The target is an HNH endonuclease from Pseudobutyrivibrio, a member of a family of DNA-cutting enzymes.

Target sequence: MSKSIMHQKDGTCYLCMMLKGDYDDHKITEEHHAVFGIANRNLAEHYGLKVYLCPEHHRTGKEAVHRNYKITKYLQEKAQVVFESKYPNESFREIFGKNFKLEDKPPEKKEIPKEPGFRFLEEE

The binder is a nanobody, starting from: QVQLQESGGGLVQPGGSLRLSCAASGTLFLLNANGWYRQAPGKERELVASINFDDNTKYAESVEGRFTISRDNVKNTLYLQMNSLKPEDTAMYYCRDFPLSSWGQGTQVTVSS

This is the structural model for those sequences.
């Protein structure tokens, strides 16, 4: 089992911390591989692209990664950013077959904003 | 890896001000959730201030209104502005990157007359 390069397994929930400012370190958590896709699970494990989530943010809540595309997208983008910082001589796109980081001007598709709950996106 | 280094501590009189800095080596420190902890001798380490990736901040009740956490994306640096300092604020102050559970070495703040 590889160690995560995104999140220490220490009883914290990644999404509780990042979205809610809840830093309680006594939560029951489950491992989540941050790059979604059948072929990508083993690669995410190999490179440590995984986080630990409470049941609410993993499966059952409105902001759960398995129930909310915006949260899924956010975690995949974070995984790519962290990967490129840790492994600057490797190509995320070639290894995972996708690019989750948006260009400066994403095409006019139905893509969600990168950051949950933000209002800055419309003015800039 | 994120490596963190605190600075800006020192000796100050009650009512004074200090600004702590936490310099990070590594990319995208400011896309994480970060915070400041303190530990006085013989006491448990306590969270003083935190900032999540949306720049939403939280403070311990004992410092609310006196301390301000902020960060500078260009300098990859986390700050703690401490105003109206009291003797009970005397402690070693540590910055933390929450997801990686990375800590700095700490900077001492001493408030005494």
């Amino acid at each position: 089992m590889s160690k995560s390069i995104m999140h220490q397994k220490d009883g914290t929930c990644y999404l509780c911390m990042m979205l809610k400012g809840d830093y309680d370190d006594h939560k029951i958590t489950e491992e989540h591989h941050a790059v979604f896709g059948i072929a990508n699970r083993n690669l995410a494990e190999h490179y440590g692209l995984k986080v630990y989530l409470c049941p609410e943010h993993h499966r059952t809540g409105k902001e759960a990664v398995h129930r909310n595309y915006k949260i899924t997208k956010y975690l995949q983008e974070k995984a790519q950013v962290v990967f490129e910082s840790k492994y600057p001589n490797e190509s995320f796109r070639e290894i995972f077959g996708k690019n989750f980081k948006l260009e400066d001007k994403p095409p006019e598709k139905k893509e969600i904003p990168k950051e949950p709950g933000f209002r800055f996106l419309e003015e800039e | 890896q994120v490596q963190l280094q605190e600075s800006g501590g020192g000796l100050v009189q009650p009512g004074g001000s200090l600004r702590l800095s936490c310099a990070a080596s590594g990319t995208l420190f400011l896309l994480n959730a970060n915070g400041w902890y303190r530990q006085a001798p013989g006491k448990e380490r306590e969270l003083v201030a935190s900032i999540n990736f949306d720049d939403n901040t939280k403070y311990a009740e004992s410092v609310e209104g006196r301390f301000t956490i902020s960060r500078d994306n260009v300098k990859n640096t986390l700050y703690l502005q401490m105003n109206s300092l009291k003797p009970e604020d005397t402690a070693m102050y540590y910055c933390r990157d929450f997801p990686l559970s990375s800590w700095g070495q700490g900077t001492q703040v001493t408030v005494s007359s």

The site on the target combines loop residues, including M6, Q8, D10, G21 and Y23, with two helical stretches, one bearing Y14 and M17 to K20, the other Y74, K78, V81 and S85. Numbering runs sequentially along each chain, not by an antibody scheme. All structures and binding effects here, however reasonable they look, are computed rather than measured.

## Step 1: L31W+F98R+S101T

In the starting binder, the first parent, L31 makes a backbone hydrogen bond to target K78, F98 rests on target M17 and Y23, and S101 meets target Q8. The predicted effect is strongly negative. No reliable pose emerges, so the cause is unclear, though arginine may suit the nonpolar patch poorly.

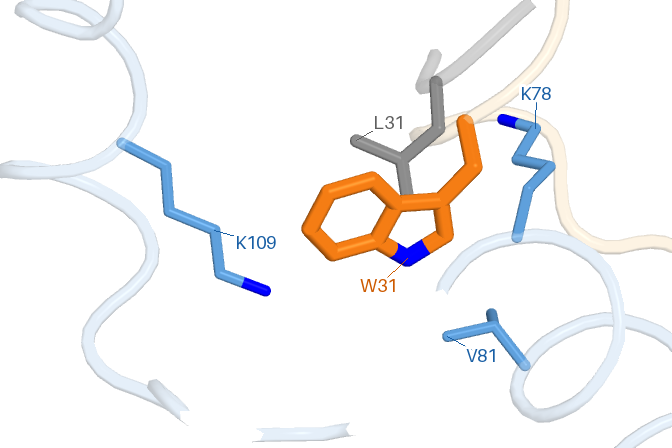
L31W near target K78 and V81, with the old side chain gray, the new one orange and target residues blue. In every panel, a dashed line is a polar contact in that particular model; the text goes by what most predictions agree on, which may be fewer bonds.

## Step 2: I51K+K58L

Binder I51 only grazes target Y23, while K58 hydrogen-bonds to the target backbone at K20 and G21. The pair is expected to hurt. L58 still touches G21 but cannot form those bonds, a likely cost, although K51 may share the blame.

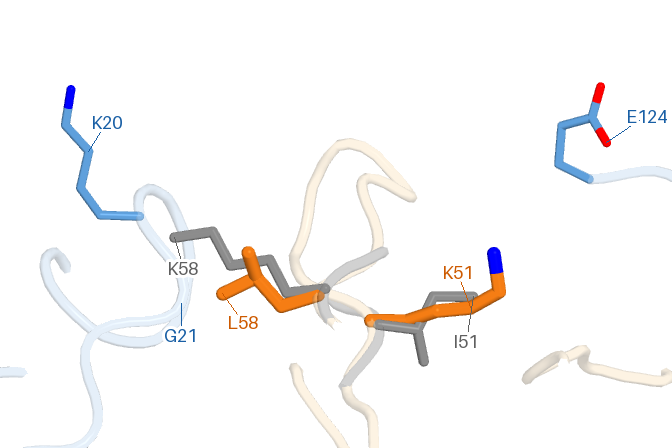
I51K+K58L near target K20 and G21, with the old binder laid onto the new pose.

## Step 3: L28V+F98Y+L100Y

Binder L28 lies against target V81, F98 against target M17 and Y23, and L100 against target M6. The modelled interface deteriorates sharply. The binder shifts: V28 keeps V81, but Y98 loses M17 and Y100 scarcely reaches M6. The larger, more polar tyrosines may fit these methionines badly.

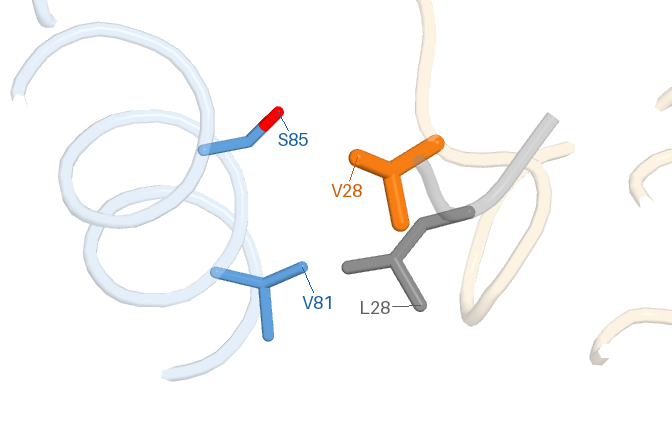
L28V beside target V81 and S85.

## Step 4: S50K+N52F

In CDR2, S50 sits against target Y23 and N52 hydrogen-bonds to the backbone of target M18. The change is computed to be highly unfavorable. The binder has no dependable placement, perhaps because two bulky residues crowd a close approach to the target.

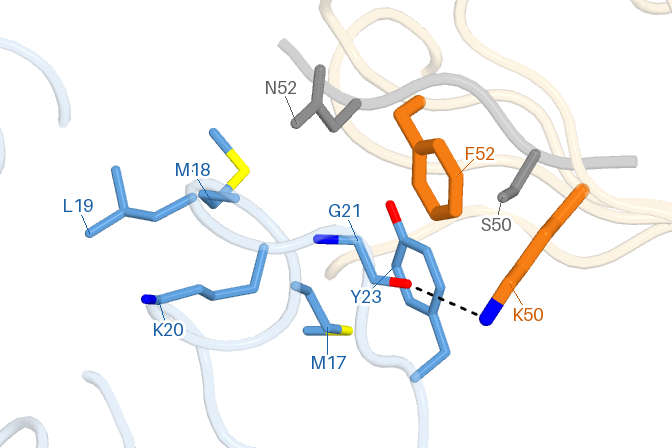
S50K+N52F with target M17 to G21 and Y23.

## Step 5: N52F+F53M

Binder N52 bonds to the target backbone, and its neighbor F53 covers target M18, L19 and Y74. These mutations are expected to reduce affinity greatly. Again no trustworthy pose results. Suspicion falls on N52F, which is shared with step 4 and removes the amide, but it is not tested alone.

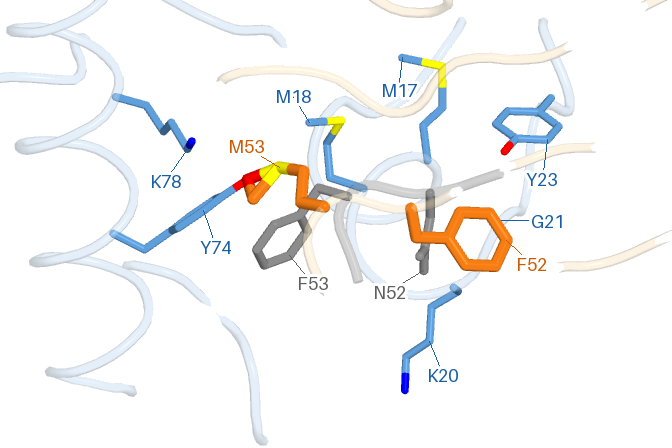
N52F+F53M with target M18, G21, Y74 and K78.

## Step 6: D54E

Binder D54 has no lasting contact with the target. The predicted effect is neutral, and the parent stays. E54 finds no steady partner either, so lengthening the acid apparently adds nothing.

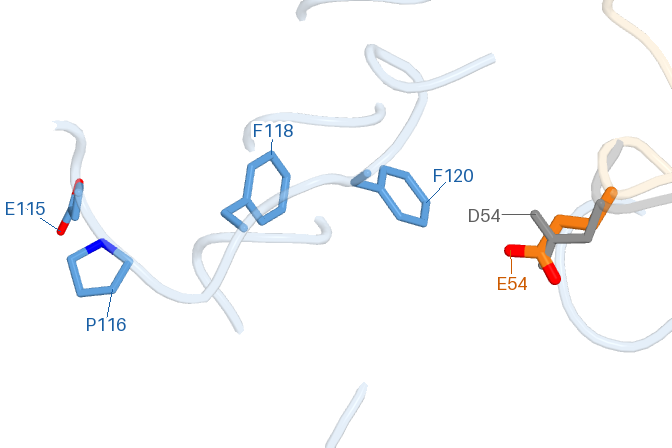
D54E with target E115, P116, F118 and F120.

## Step 7: L31D+D54F+S101N

Binder L31 bonds through its backbone to target K78, D54 is unengaged, and S101 touches target Q8. The modelled interface improves, and this design becomes the parent. F54 now lies on target L19, N101 keeps Q8, and D31 only brushes target M18 and K78. The added hydrophobic contact is a plausible reason, but the three contributions cannot be separated.

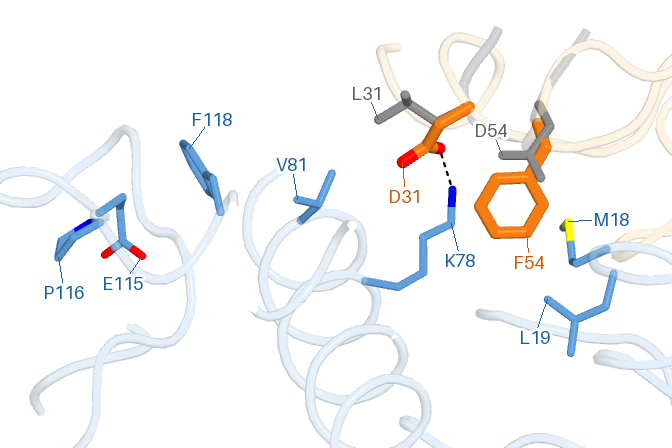
L31D+D54F with target M18, L19, K78 and V81.

## Step 8: L30K+N56I

Neither L30 nor N56 of the binder holds a steady contact. The pair is expected to enhance affinity and is carried forward. K30 skims target K78, and I56 skims target L19. Binder N52 gains a hydrogen bond to the backbone of target M17 and contact with G21, while binder L28 loses target V82 and N32 its bond to K78. The benefit may be indirect, through better seating of CDR2.

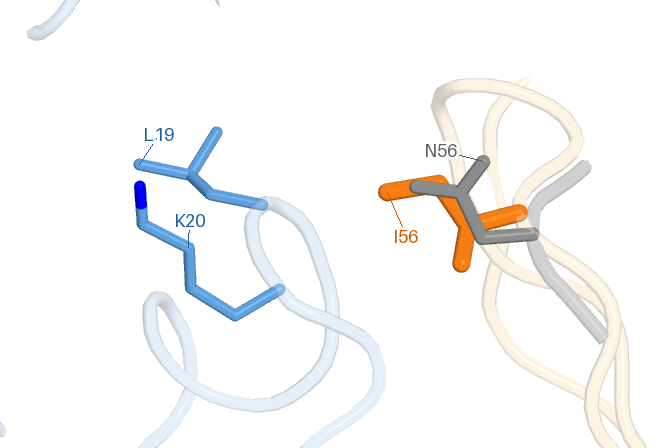
N56I beside target L19 and K20.

## Step 9: N52E

Binder N52 now hydrogen-bonds to the backbone of target M17 and M18. The mutation is computed to be unfavorable. The pose moves, and E52 retains only contact with target G21. A carboxylate cannot donate hydrogen bonds to backbone carbonyls as an amide can, which probably explains the loss.

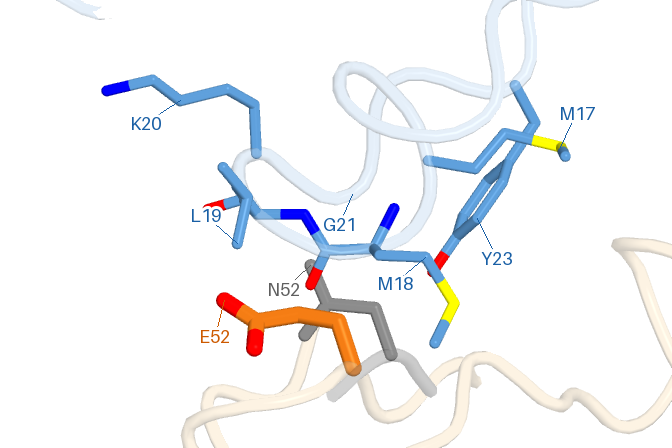
N52E with target M17 to G21 and Y23.

## Step 10: A33I+F53N+L100V

Binder A33 nestles against target M18 and Y23, and L100 against target M6. F53 contacts target M18, Y74 and K110 and shares a backbone hydrogen bond with M18. The trio is expected to hurt badly. No convincing pose is found; crowding at 33 or shorter reach at 100 could be responsible.

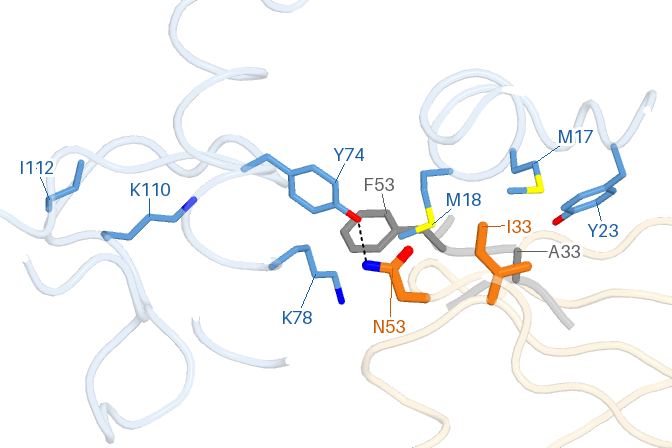
A33I+F53N with target M18, Y23, Y74 and K110.

## Step 11: D31N+S50N+F54L

In the current parent, the D31 backbone bonds to target K78, S50 meets target Y23, and F54 lies on target L19 and K110. The predicted effect is negative and large. In a shifted pose, N31 bonds to target Y74 instead, N50 leaves Y23, and L54 has no stable partner. Binder N52 also loses its bonds to the target backbone, suggesting that the mutations together unseat CDR2.

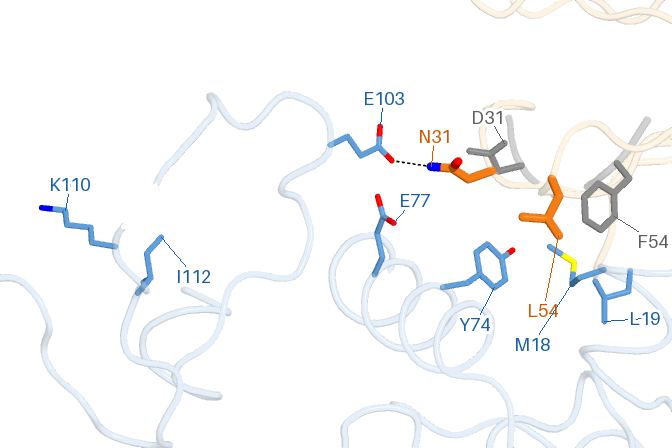
D31N+F54L with target M18, L19, Y74 and K110.

## Step 12: N101V

N101, in CDR3, rests against target Q8. With valine, the modelled interface deteriorates severely. V101 still touches Q8, yet binder N52 loses its bonds to target M17 and M18. A branched, nonpolar residue may suit this polar spot poorly, but the local contacts do not explain the distant loss.

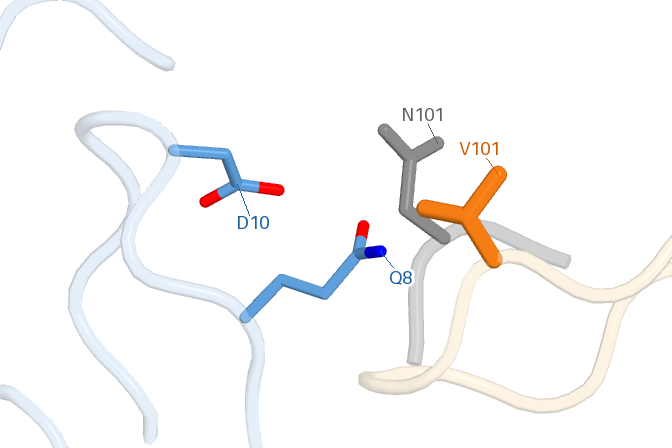
N101V beside target Q8 and D10.

## Step 13: N32F+F53N

Binder N32 lightly touches target M18 and K78, while F53 leans on target M18, Y74 and K110. Predicted affinity is essentially unchanged, so neither mutation is kept. F32 contacts target M18 and V82, N53 hydrogen-bonds to Y74 and K78, and binder D31 gains a salt bridge with K78. Binder N52 loses target G21. The extra contacts bring no net gain, possibly because burying polar groups has its own cost.

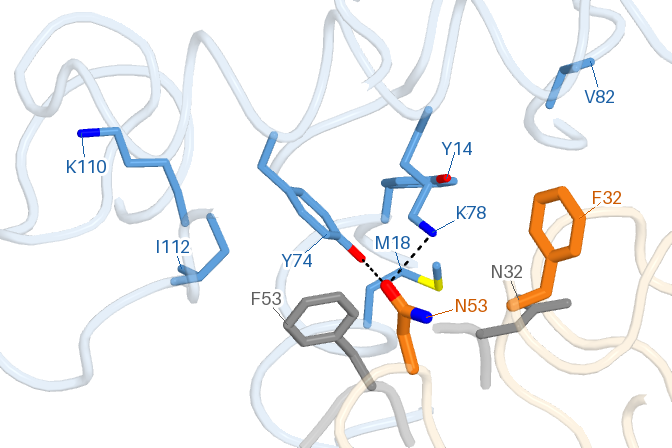
N32F+F53N with target M18, Y74, K78 and V82.

## Step 14: D31V

Binder D31 holds target K78 through a backbone hydrogen bond. Valine is expected to reduce affinity. V31 lies against target K78 and V81 without that bond, and binder N52 loses contact with target G21. An acid may complement the nearby lysine better than added hydrophobic surface does.

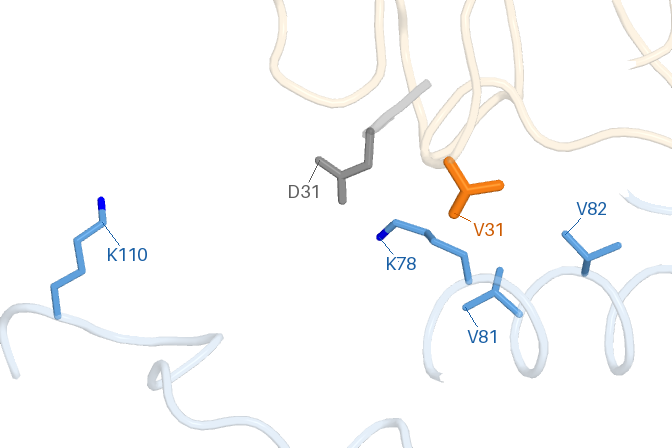
D31V with target K78, V81 and V82.

## Step 15: F53S

Binder F53 spans target M18, Y74 and K110, with its backbone bonded to that of M18. The mutation is computed to be favorable and joins the parent. S53 preserves both interactions with M18 and adds a hydrogen bond to Y74, while binder F54 now also reaches Y74. The small hydroxyl side chain probably supplies a polar partner while making room for the neighboring ring.

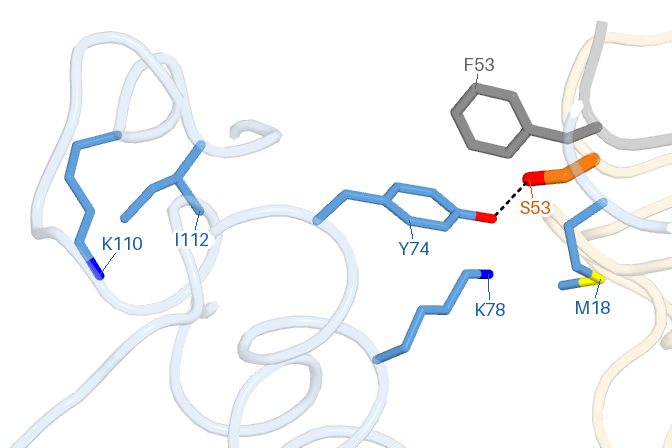
F53S with target M18, Y74, K78 and K110.

## Step 16: N101H

Binder N101 contacts target Q8. The modelled interface is about as good as before, and asparagine stays. H101 keeps Q8 and hydrogen-bonds to target D10. Set beside the valine result, this suggests that polarity matters more here than an additional bond.

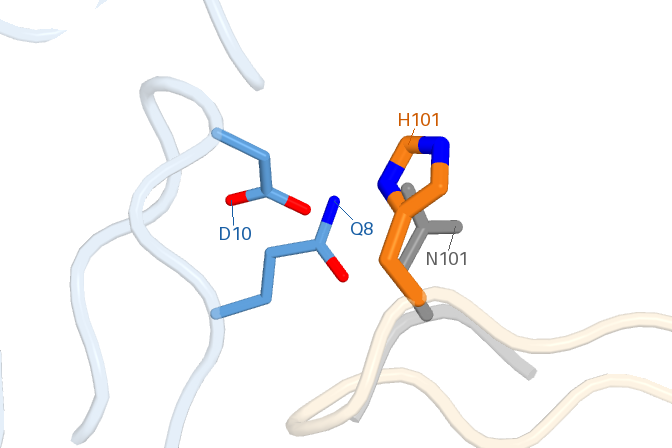
N101H beside target Q8 and D10.

## Step 17: N32M+R96K+L100W

Binder N32 grazes target M18 and K78, R96 now only skims target D10, and L100 sits on target M6. The combination is computed to be very unfavorable. M32 settles against M18, K96 has no steady contact, and W100 leaves M6 for target I5, bonding to its backbone. Losing M6 may matter, as in step 3, though neither step isolates it.

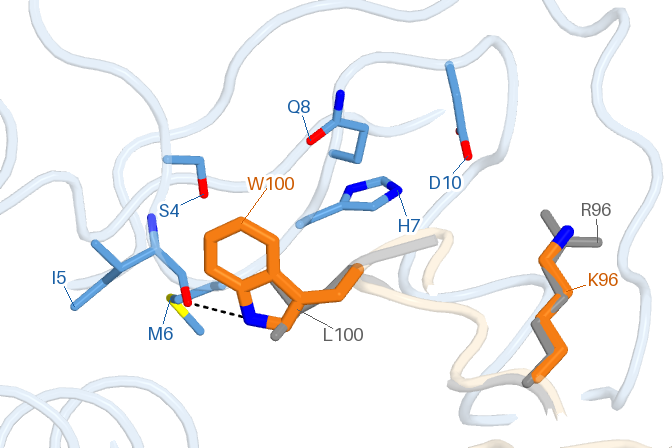
R96K+L100W with target I5, M6, Q8 and D10.

## The final design

The best design is the one from step 15, carrying L30K+L31D+F53S+D54F+N56I+S101N. Its interface is modelled with confidence and is predicted to be far better than the starting one.

Final sequence: QVQLQESGGGLVQPGGSLRLSCAASGTLFKDNANGWYRQAPGKERELVASINSFDITKYAESVEGRFTISRDNVKNTLYLQMNSLKPEDTAMYYCRDFPLNSWGQGTQVTVSS

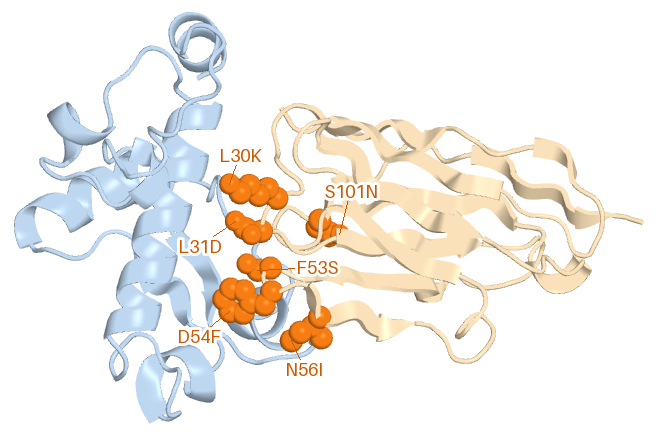
The final complex, with the target pale blue, the binder pale orange and side chains that differ from the start as orange spheres.

## What this target wants

The predictions favor a CDR2 seated closely against target M17 to G21. Single mutations support an amide at binder 52, which ends up bonding to the backbone of target M17, M18 and L19, and a small polar serine at 53, facing target Y74. They also favor aspartate over valine at 31, near target K78, and asparagine or histidine over valine at 101, by target Q8.

Combined mutations give less certain support to an aromatic at binder 54 over target L19 and Y74, small residues at 33 and 50 against target Y23, and lysine at 58 for the backbone of target G21. In CDR3, hydrophobic F98 covers target M17 and Y23, and L100 covers target M6. Binder P99, never varied, pairs its backbone with that of target Q8.

The predictions disfavor removing the hydrogen-bond donor at binder 52 and, more tentatively, enlarging 33 or 50 or replacing F98 or L100. They give little reason to add contacts at the expense of existing backbone hydrogen bonds.